Fitting a minibinder to a TfoX C-terminal domain

A surface that mixes exposed backbone with oily side chains asks two things of a binder. Its polar groups need hydrogen bond partners to replace the water they lose, while its nonpolar patches need a close fit. That is the problem posed by this site on a TfoX C-terminal domain-containing protein from Gammaproteobacteria.

The target sequence is: MTDSKKQTASKNRIRDLKGFGPKSEEIFAKVDIHSVEDFMNAEPFALYAKLKREVKGTGLNSIYAIIGAREDRHWQEVARTQKSEILMRLDDMGLAPK

The starting minibinder, 79 residues long, is: SKKEKKALEKIVDEVIREVFGNEKKKFTKEEERVRKEVLKWLKEGWGQIYLPGILEMSEEKKEEFKEGLKLLIRDIIAQ

In silico complex, binder last:
């Protein structure tokens, strides 16, 4: 019983998504993302662009975290395996870091 | 916050000790290199924006975070 609870942690809230913590809901609310449904329906790079404009301290790891939460993967794995592709897409949008 | 930053660093140190199997208080040079790189990764926004609230995390969420740190540490060691 208890083991099943651990294995099937609910993902009904933004904070429950992989890589996000208790304060994530406050952050995403600033860009009109109020539910997991809103989050999943948002295009990840457009969402990152909004965060970059509207939330101080938004950095490159935020796009890795967004993609990780969508793919149920740790953001560290996303960064390791997808960084070049992600940076190319950000560059096309004028958002690539130096 | 300062409290949250200290709590985060404590968890990072705990995971480093677990991965290397080092129970001594003082880190080796390699452990210090790994620690520096982990903290650098966390500093790039996500650890300060989406993770703040580390003091309020459930034990389940903390374990998820620690597993992610182990992945990062293994990548750094493999460099």
């Amino acid at each position: 019983m208890t083991d099943s609870k651990k294995q099937t942690a609910s993902k009904n809230r933004i904070r429950d998504l992989k890589g996000f913590g208790p304060k994530s809901e406050e952050i995403f609310a600033k860009v009109d993302i109020h539910s997991v449904e809103d989050f999943m329906n948002a295009e990840p790079f457009a969402l990152y662009a909004k965060l970059k404009r509207e939330v101080k301290g938004t950095g490159l790891n935020s796009i890795y975290a967004i993609i990780g939460a969508r793919e149920d993967r740790h953001w560290q794995e996303v960064a390791r395996t997808q960084k070049s592709e992600i940076l190319m897409r950000l560059d096309d949008m004028g958002l690539a870091p130096k | 916050s300062k409290k949250e930053k200290k709590a985060l660093e404590k968890i990072v140190d705990e995971v480093i000790r677990e991965v290397f199997g080092n129970e001594k208080k003082k880190f080796t040079k390699e452990e210090e290199r790994v620690r520096k790189e982990v903290l650098k990764w966390l500093k790039e926004g996500w650890g300060q924006i989406y993770l703040p609230g580390i003091l309020e995390m459930s034990e389940e969420k903390k374990e998820e975070f620690k597993e992610g740190l182990k992945l990062l540490i293994r990548d750094i060691i493999a460099q």

All structures and outcomes here are computed rather than measured, and real binding may differ.

The binder meets the target with its second and third helices and the loop between them. Each step makes one or more swaps in the parent sequence, meaning the best design so far.

The first step is K61L, in the binder's third helix, and against the parent sequence it loses on predicted affinity. The lysine hydrogen bonds to the backbone of target R15, L17 and F20. Leucine has no amino group to offer those carbonyls, which may be why the variant cannot be placed reliably. Lysine stays.

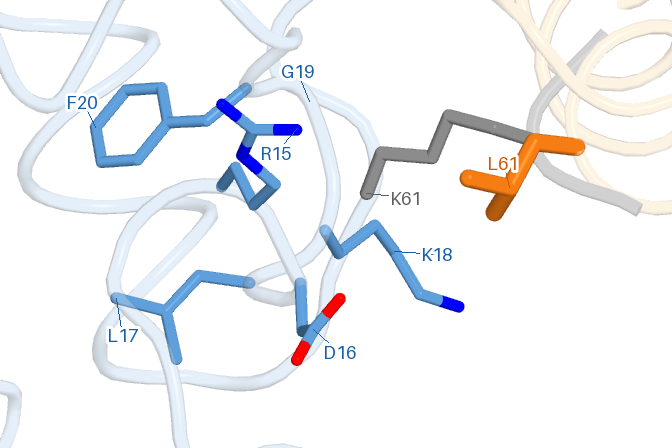
K61L laid onto the earlier design's pose, with the old side chain gray, the new one orange and target residues R15 through F20 blue. The close-ups each come from a single predicted structure, whose polar contacts are dashed; a bond that most other predictions lack is treated as absent in the text.

With L71I, further along that helix, predicted binding improves. Leucine rests against target H74, while isoleucine, which branches closer to the backbone, reaches Q76 as well. Some contacts of the binder's loop also rearrange, so the benefit may not be wholly local. L71I is carried forward.

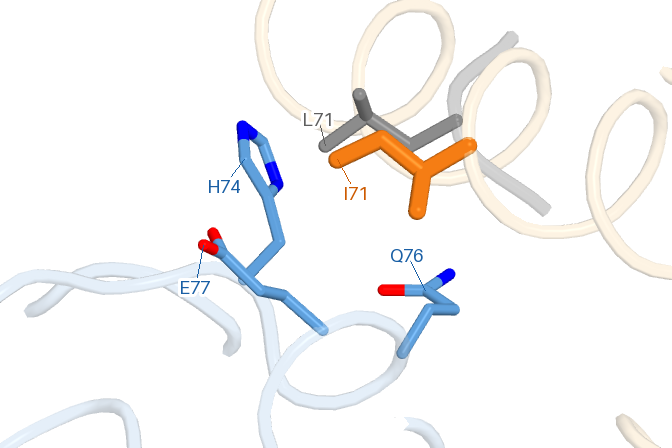
L71I beside target H74, Q76 and E77.

The loop swap I49L gives a predicted hit comparable to the parent sequence. Isoleucine touches target F20, S24 and I27; leucine exchanges S24 for F28 and adds a backbone hydrogen bond to G21. Binder Y50, however, loses its contacts with target G19, F20 and G21, perhaps cancelling the gain. The swap is not kept.

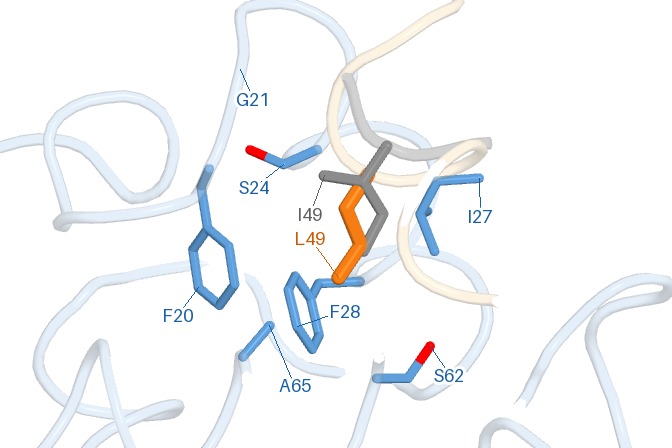
I49L among target F20, G21, S24, I27 and F28.

G45K, in the second helix, severely undermines the modelled interaction. The glycine only grazes target G57, T58, G59 and S62, and the lysine variant finds no convincing docked position. There is probably no room for a long side chain so near the target's backbone.

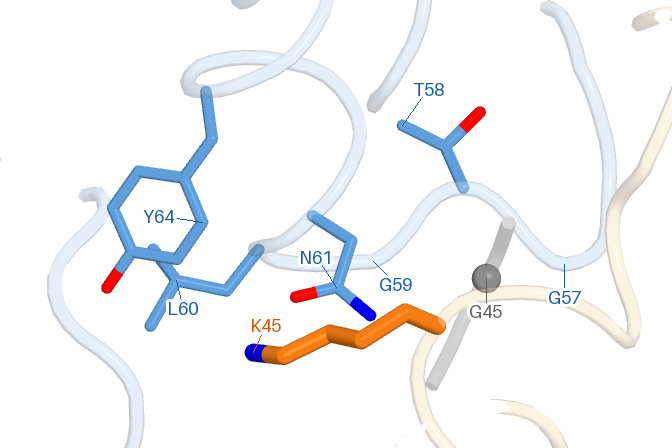
G45K laid onto the earlier design's pose, near target G57 through N61.

Against the parent sequence, I71H loses heavily on predicted affinity. Isoleucine lies against target H74 and Q76, whereas with histidine the binder's placement becomes uncertain. A flat, polar ring seems a poor substitute for an aliphatic side chain here.

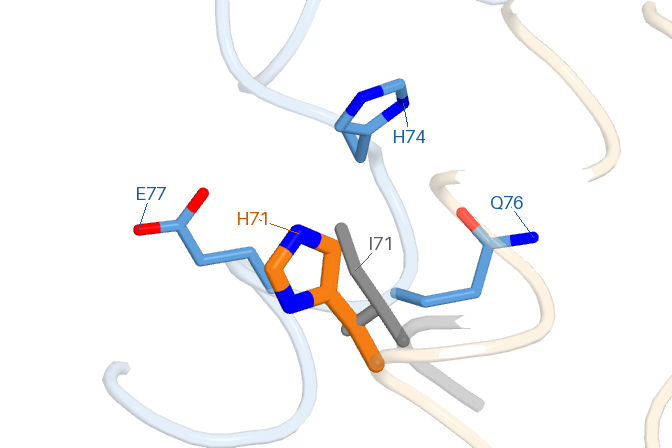
I71H next to target H74, Q76 and E77.

For G68E, in the third helix, binding is expected to deteriorate sharply. The glycine's backbone hydrogen bonds to target Q76, and the glutamate variant yields no trustworthy complex. Such a close approach may leave little space for a bulky, charged group.

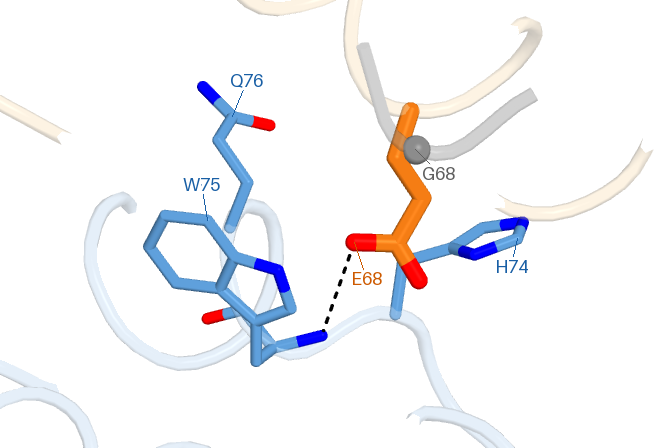
G68E facing target H74, W75 and Q76.

The binder with W46G, a loop swap, is a stronger predicted hit than the parent sequence. Tryptophan contacts target G19, F20, N61, A65 and W75, while glycine merely skims G57, T58, G59 and S62. Binder Y50 now leaves target G19, F20 and G21 to lie against N61 and W75, hydrogen bonding to N61. Removing the large ring apparently lets the tyrosine make better use of that surface. W46G joins the parent sequence.

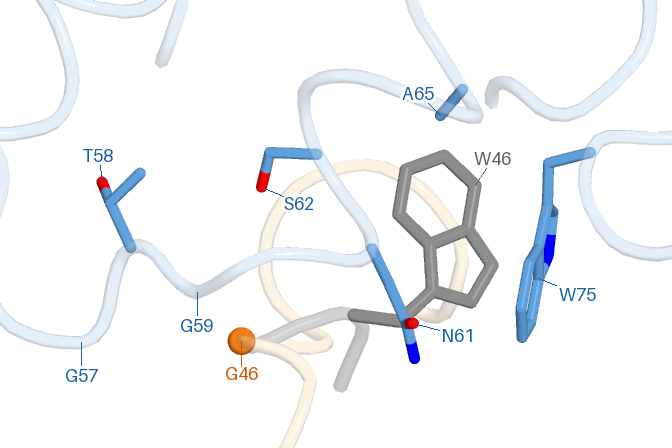
W46G with target G57 through G59, N61, S62, A65 and W75.

G68S greatly weakens the computed interaction. Serine keeps the backbone hydrogen bond to target Q76 and adds one from its side chain, while binder Q48 gains bonds to target T58. These contacts do not explain the loss, though even a small side chain may crowd this position.

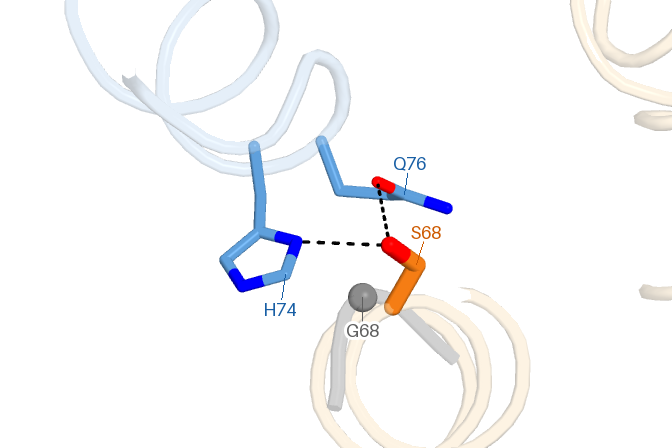
G68S beside target H74 and Q76.

The double loop swap Q48E/I49L wins on predicted affinity by a wide margin. Glutamine touches target I27 and bonds to the backbone of K56; glutamate lies against I27, V55 and T58 and hydrogen bonds to T58 and S62, whose hydroxyls suit a carboxylate. Leucine keeps isoleucine's contacts with target F20, I27 and F28, adding S62 and a backbone bond to G21. Binder G45 also gains backbone bonds to target L60 and N61.

I49L alone made no clear difference earlier, but that was before W46G, so neither swap can take sole credit. Both are carried forward.

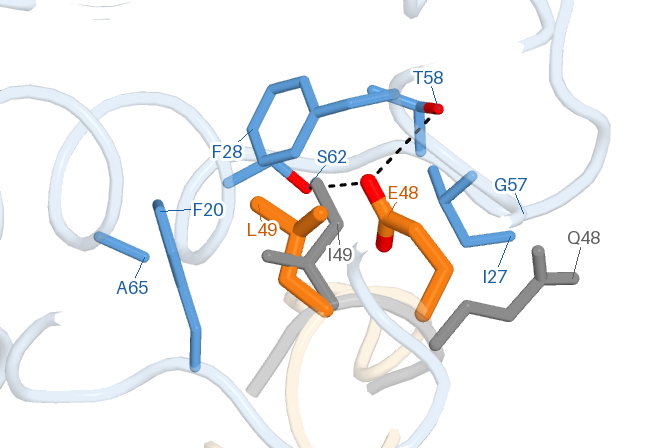
Q48E/I49L among target F20, I27, F28, T58 and S62.

For G47P, predicted binding deteriorates. This loop glycine only brushes target G57, and proline makes no lasting contact. Next door, binder E48 loses its contact with target V55 and its hydrogen bond to T58, suggesting that the rigid ring bends the loop out of register.

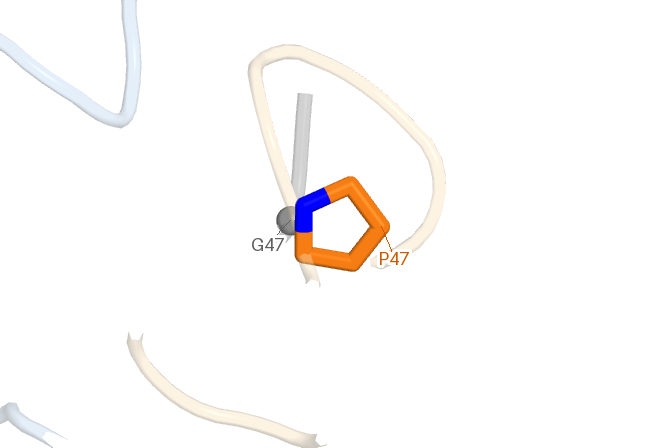
G47P, with no target residue close enough to be drawn.

E48P makes a far weaker predicted hit than the parent sequence. Proline gives up the glutamate's hydrogen bonds to target T58 and S62, along with its packing. New contacts from binder P52 to target I27 and from binder E56 to target P22 evidently do not compensate.

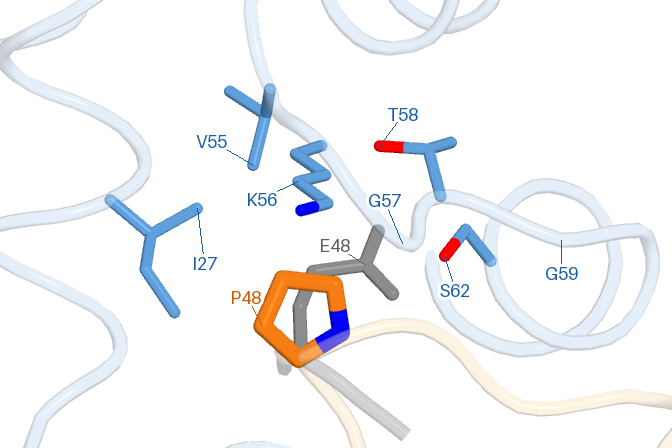
E48P near target I27, V55, T58 and S62.

With G68Q, the modelled interaction is badly undermined. Where glycine bonds through its backbone to target Q76, glutamine leaves the binder without a dependable placement. Charged, small and neutral polar replacements have now all fared poorly, which points to a need for glycine's minimal size.

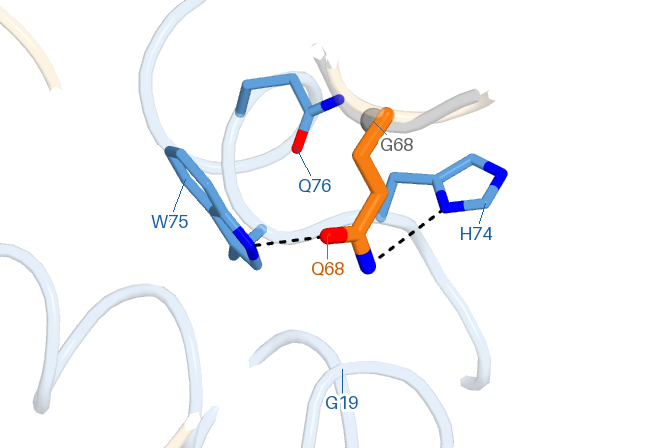
G68Q with target G19, H74, W75 and Q76.

W41P, in the second helix, falls far behind the parent sequence on predicted affinity. The backbone bond to target N61 survives, but the tryptophan's packing against Y64, W75 and A79 disappears, as do binder G45's backbone bonds to the target. Proline probably costs twice, by removing a broad nonpolar face and by disturbing the helix.

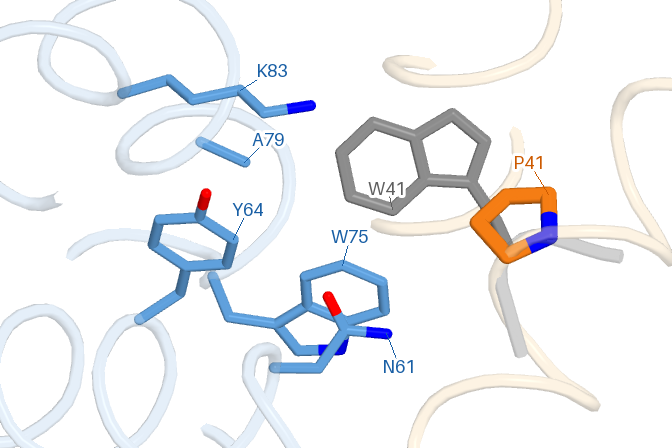
W41P beside target N61, Y64, W75 and A79.

For E48Q/I71L, which restores two starting residues, binding is expected to deteriorate greatly. Glutamine touches target I27 and G57 but lacks the bonds to T58 and S62. Leucine keeps target H74 and loses Q76 and E77. A salt bridge gained between binder D75 and target R80 does not rescue the variant, and the cost cannot be divided between the swaps.

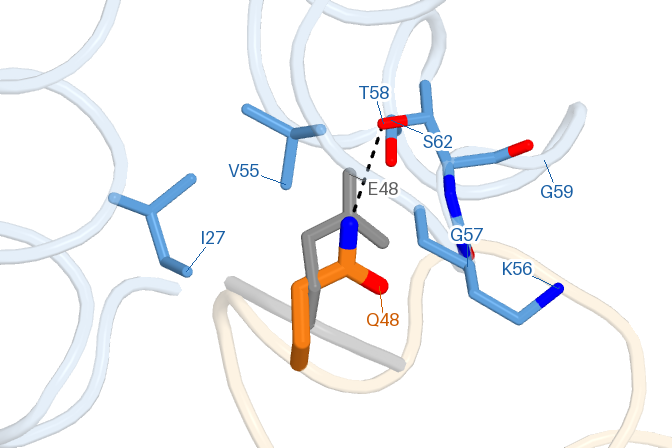
The E48Q swap near target I27, G57, T58 and S62.

The binder with I11L/M57F is a comparable predicted hit. Position 11, in the first helix, has no consistent target contact with either residue, and loop position 57 leans on target P22 either way. Binder W41 trades its contact with target Y64 for a further hydrogen bond to N61. The pair seems tolerated but is not kept.

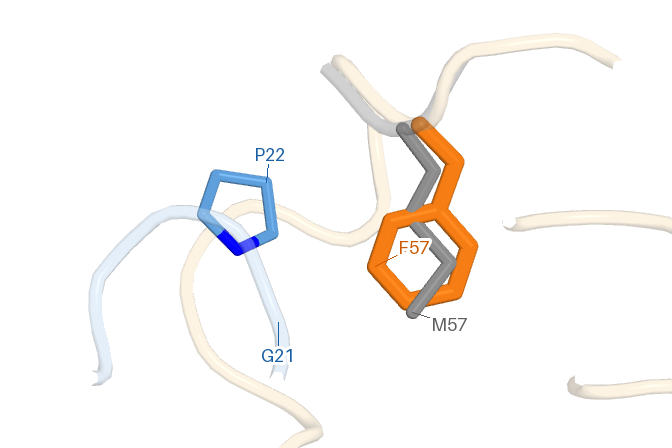
The M57F swap beside target G21 and P22.

Y50K strongly undermines the predicted interaction. Tyrosine bonds to target N61 and rests on W75, whereas lysine touches I27 instead. The binder shifts: its L51 picks up target F20 and G21, and its E48 loses target I27 and V55. The tyrosine's ring and hydroxyl appear to help hold the loop in position.

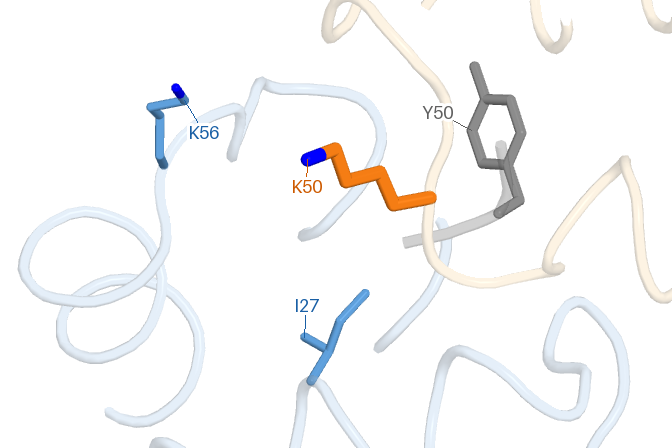
Y50K near target I27 and K56, with the old binder laid onto the new pose.

Against the parent sequence, L72K in the third helix loses by a large margin on computed affinity. Both residues touch target Q76, so the local contact explains little. Elsewhere, binder W41 exchanges target Y64 and A79 for Q76, and binder G45 loses its bond to target L60. The added charge may disturb how the helices sit together.

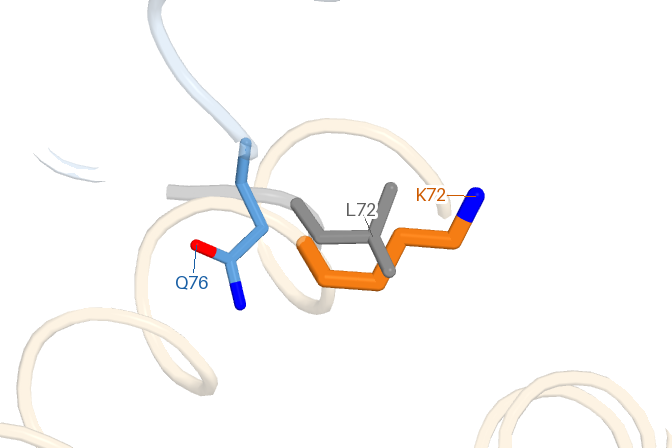
L72K next to target Q76.

For L49H, modelled binding deteriorates steeply. Histidine still meets target I27, F28 and S62, but it loses F20, and its backbone bonds to S24 in place of G21. Binder G45 and E48 lose hydrogen bonds too. This largely oily patch likely prefers leucine or isoleucine to a polar ring.

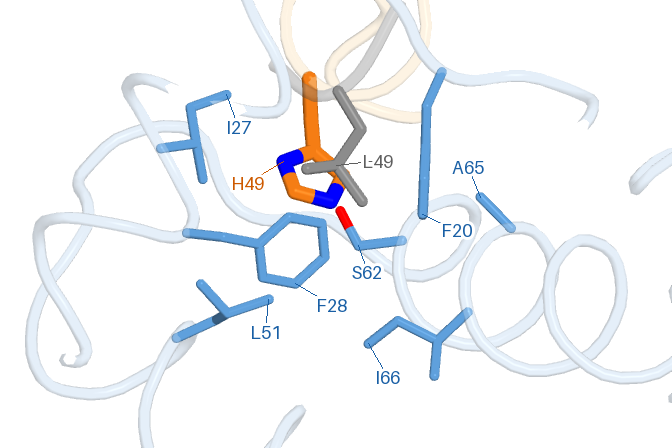
L49H among target F20, I27, F28 and S62.

W41E/E56W gives a weaker predicted hit than the parent sequence. Glutamate retains the backbone bond to target N61 but none of the packing against Y64, W75 and A79. At loop position 56, a faint contact with target P22 and K23 gives way to no stable contact, and binder G45 and E48 again lose bonds. Losing the ring at 41 is a plausible cause, though the swaps are not tested separately.

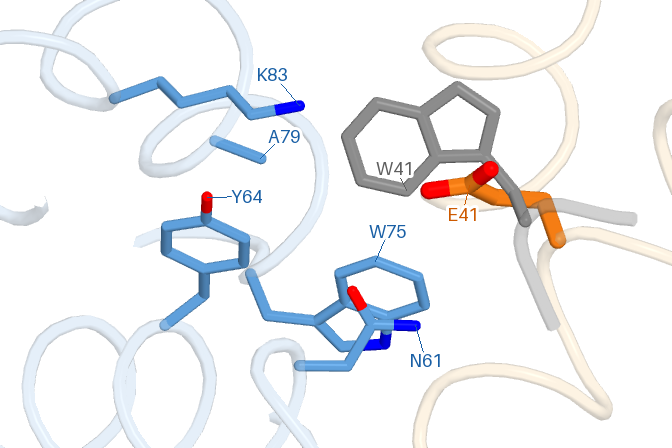
The W41E swap beside target N61, Y64, W75 and A79.

The best design overall carries W46G/Q48E/I49L/L71I. It is predicted to bind far better than the starting design, with a confidently modelled interface.

Its sequence is: SKKEKKALEKIVDEVIREVFGNEKKKFTKEEERVRKEVLKWLKEGGGELYLPGILEMSEEKKEEFKEGLKILIRDIIAQ

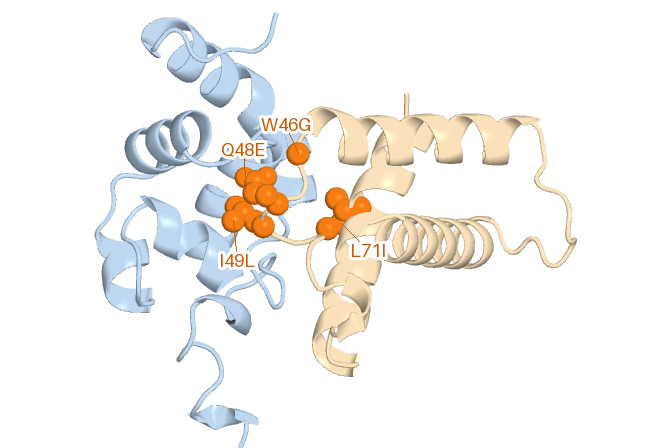
The whole final complex, with the target pale blue, the binder pale orange and the side chains that differ from the start as orange spheres.

The predictions favor a binder whose loop combines hydrogen bonding with nonpolar packing. That means glutamate at 48 for the hydroxyls of target T58 and S62, an aliphatic residue such as leucine at 49 for target F20, I27 and F28, and tyrosine at 50 for target N61 and W75. On the helices, they favor tryptophan at 41 against target Y64, W75 and A79, lysine at 61 for the target's exposed backbone carbonyls, and isoleucine at 71 with leucine at 72 around target Q76.

They also favor leaving space, with glycine at binder positions 45 and 68, where the chains come close, and at 46, where it seems to make way for the tyrosine. The changes they count against are added bulk at those glycines, proline at 41, 47 or 48, histidine at 49 or 71, lysine at 50 or 72, and leucine in place of the hydrogen bond donor at 61.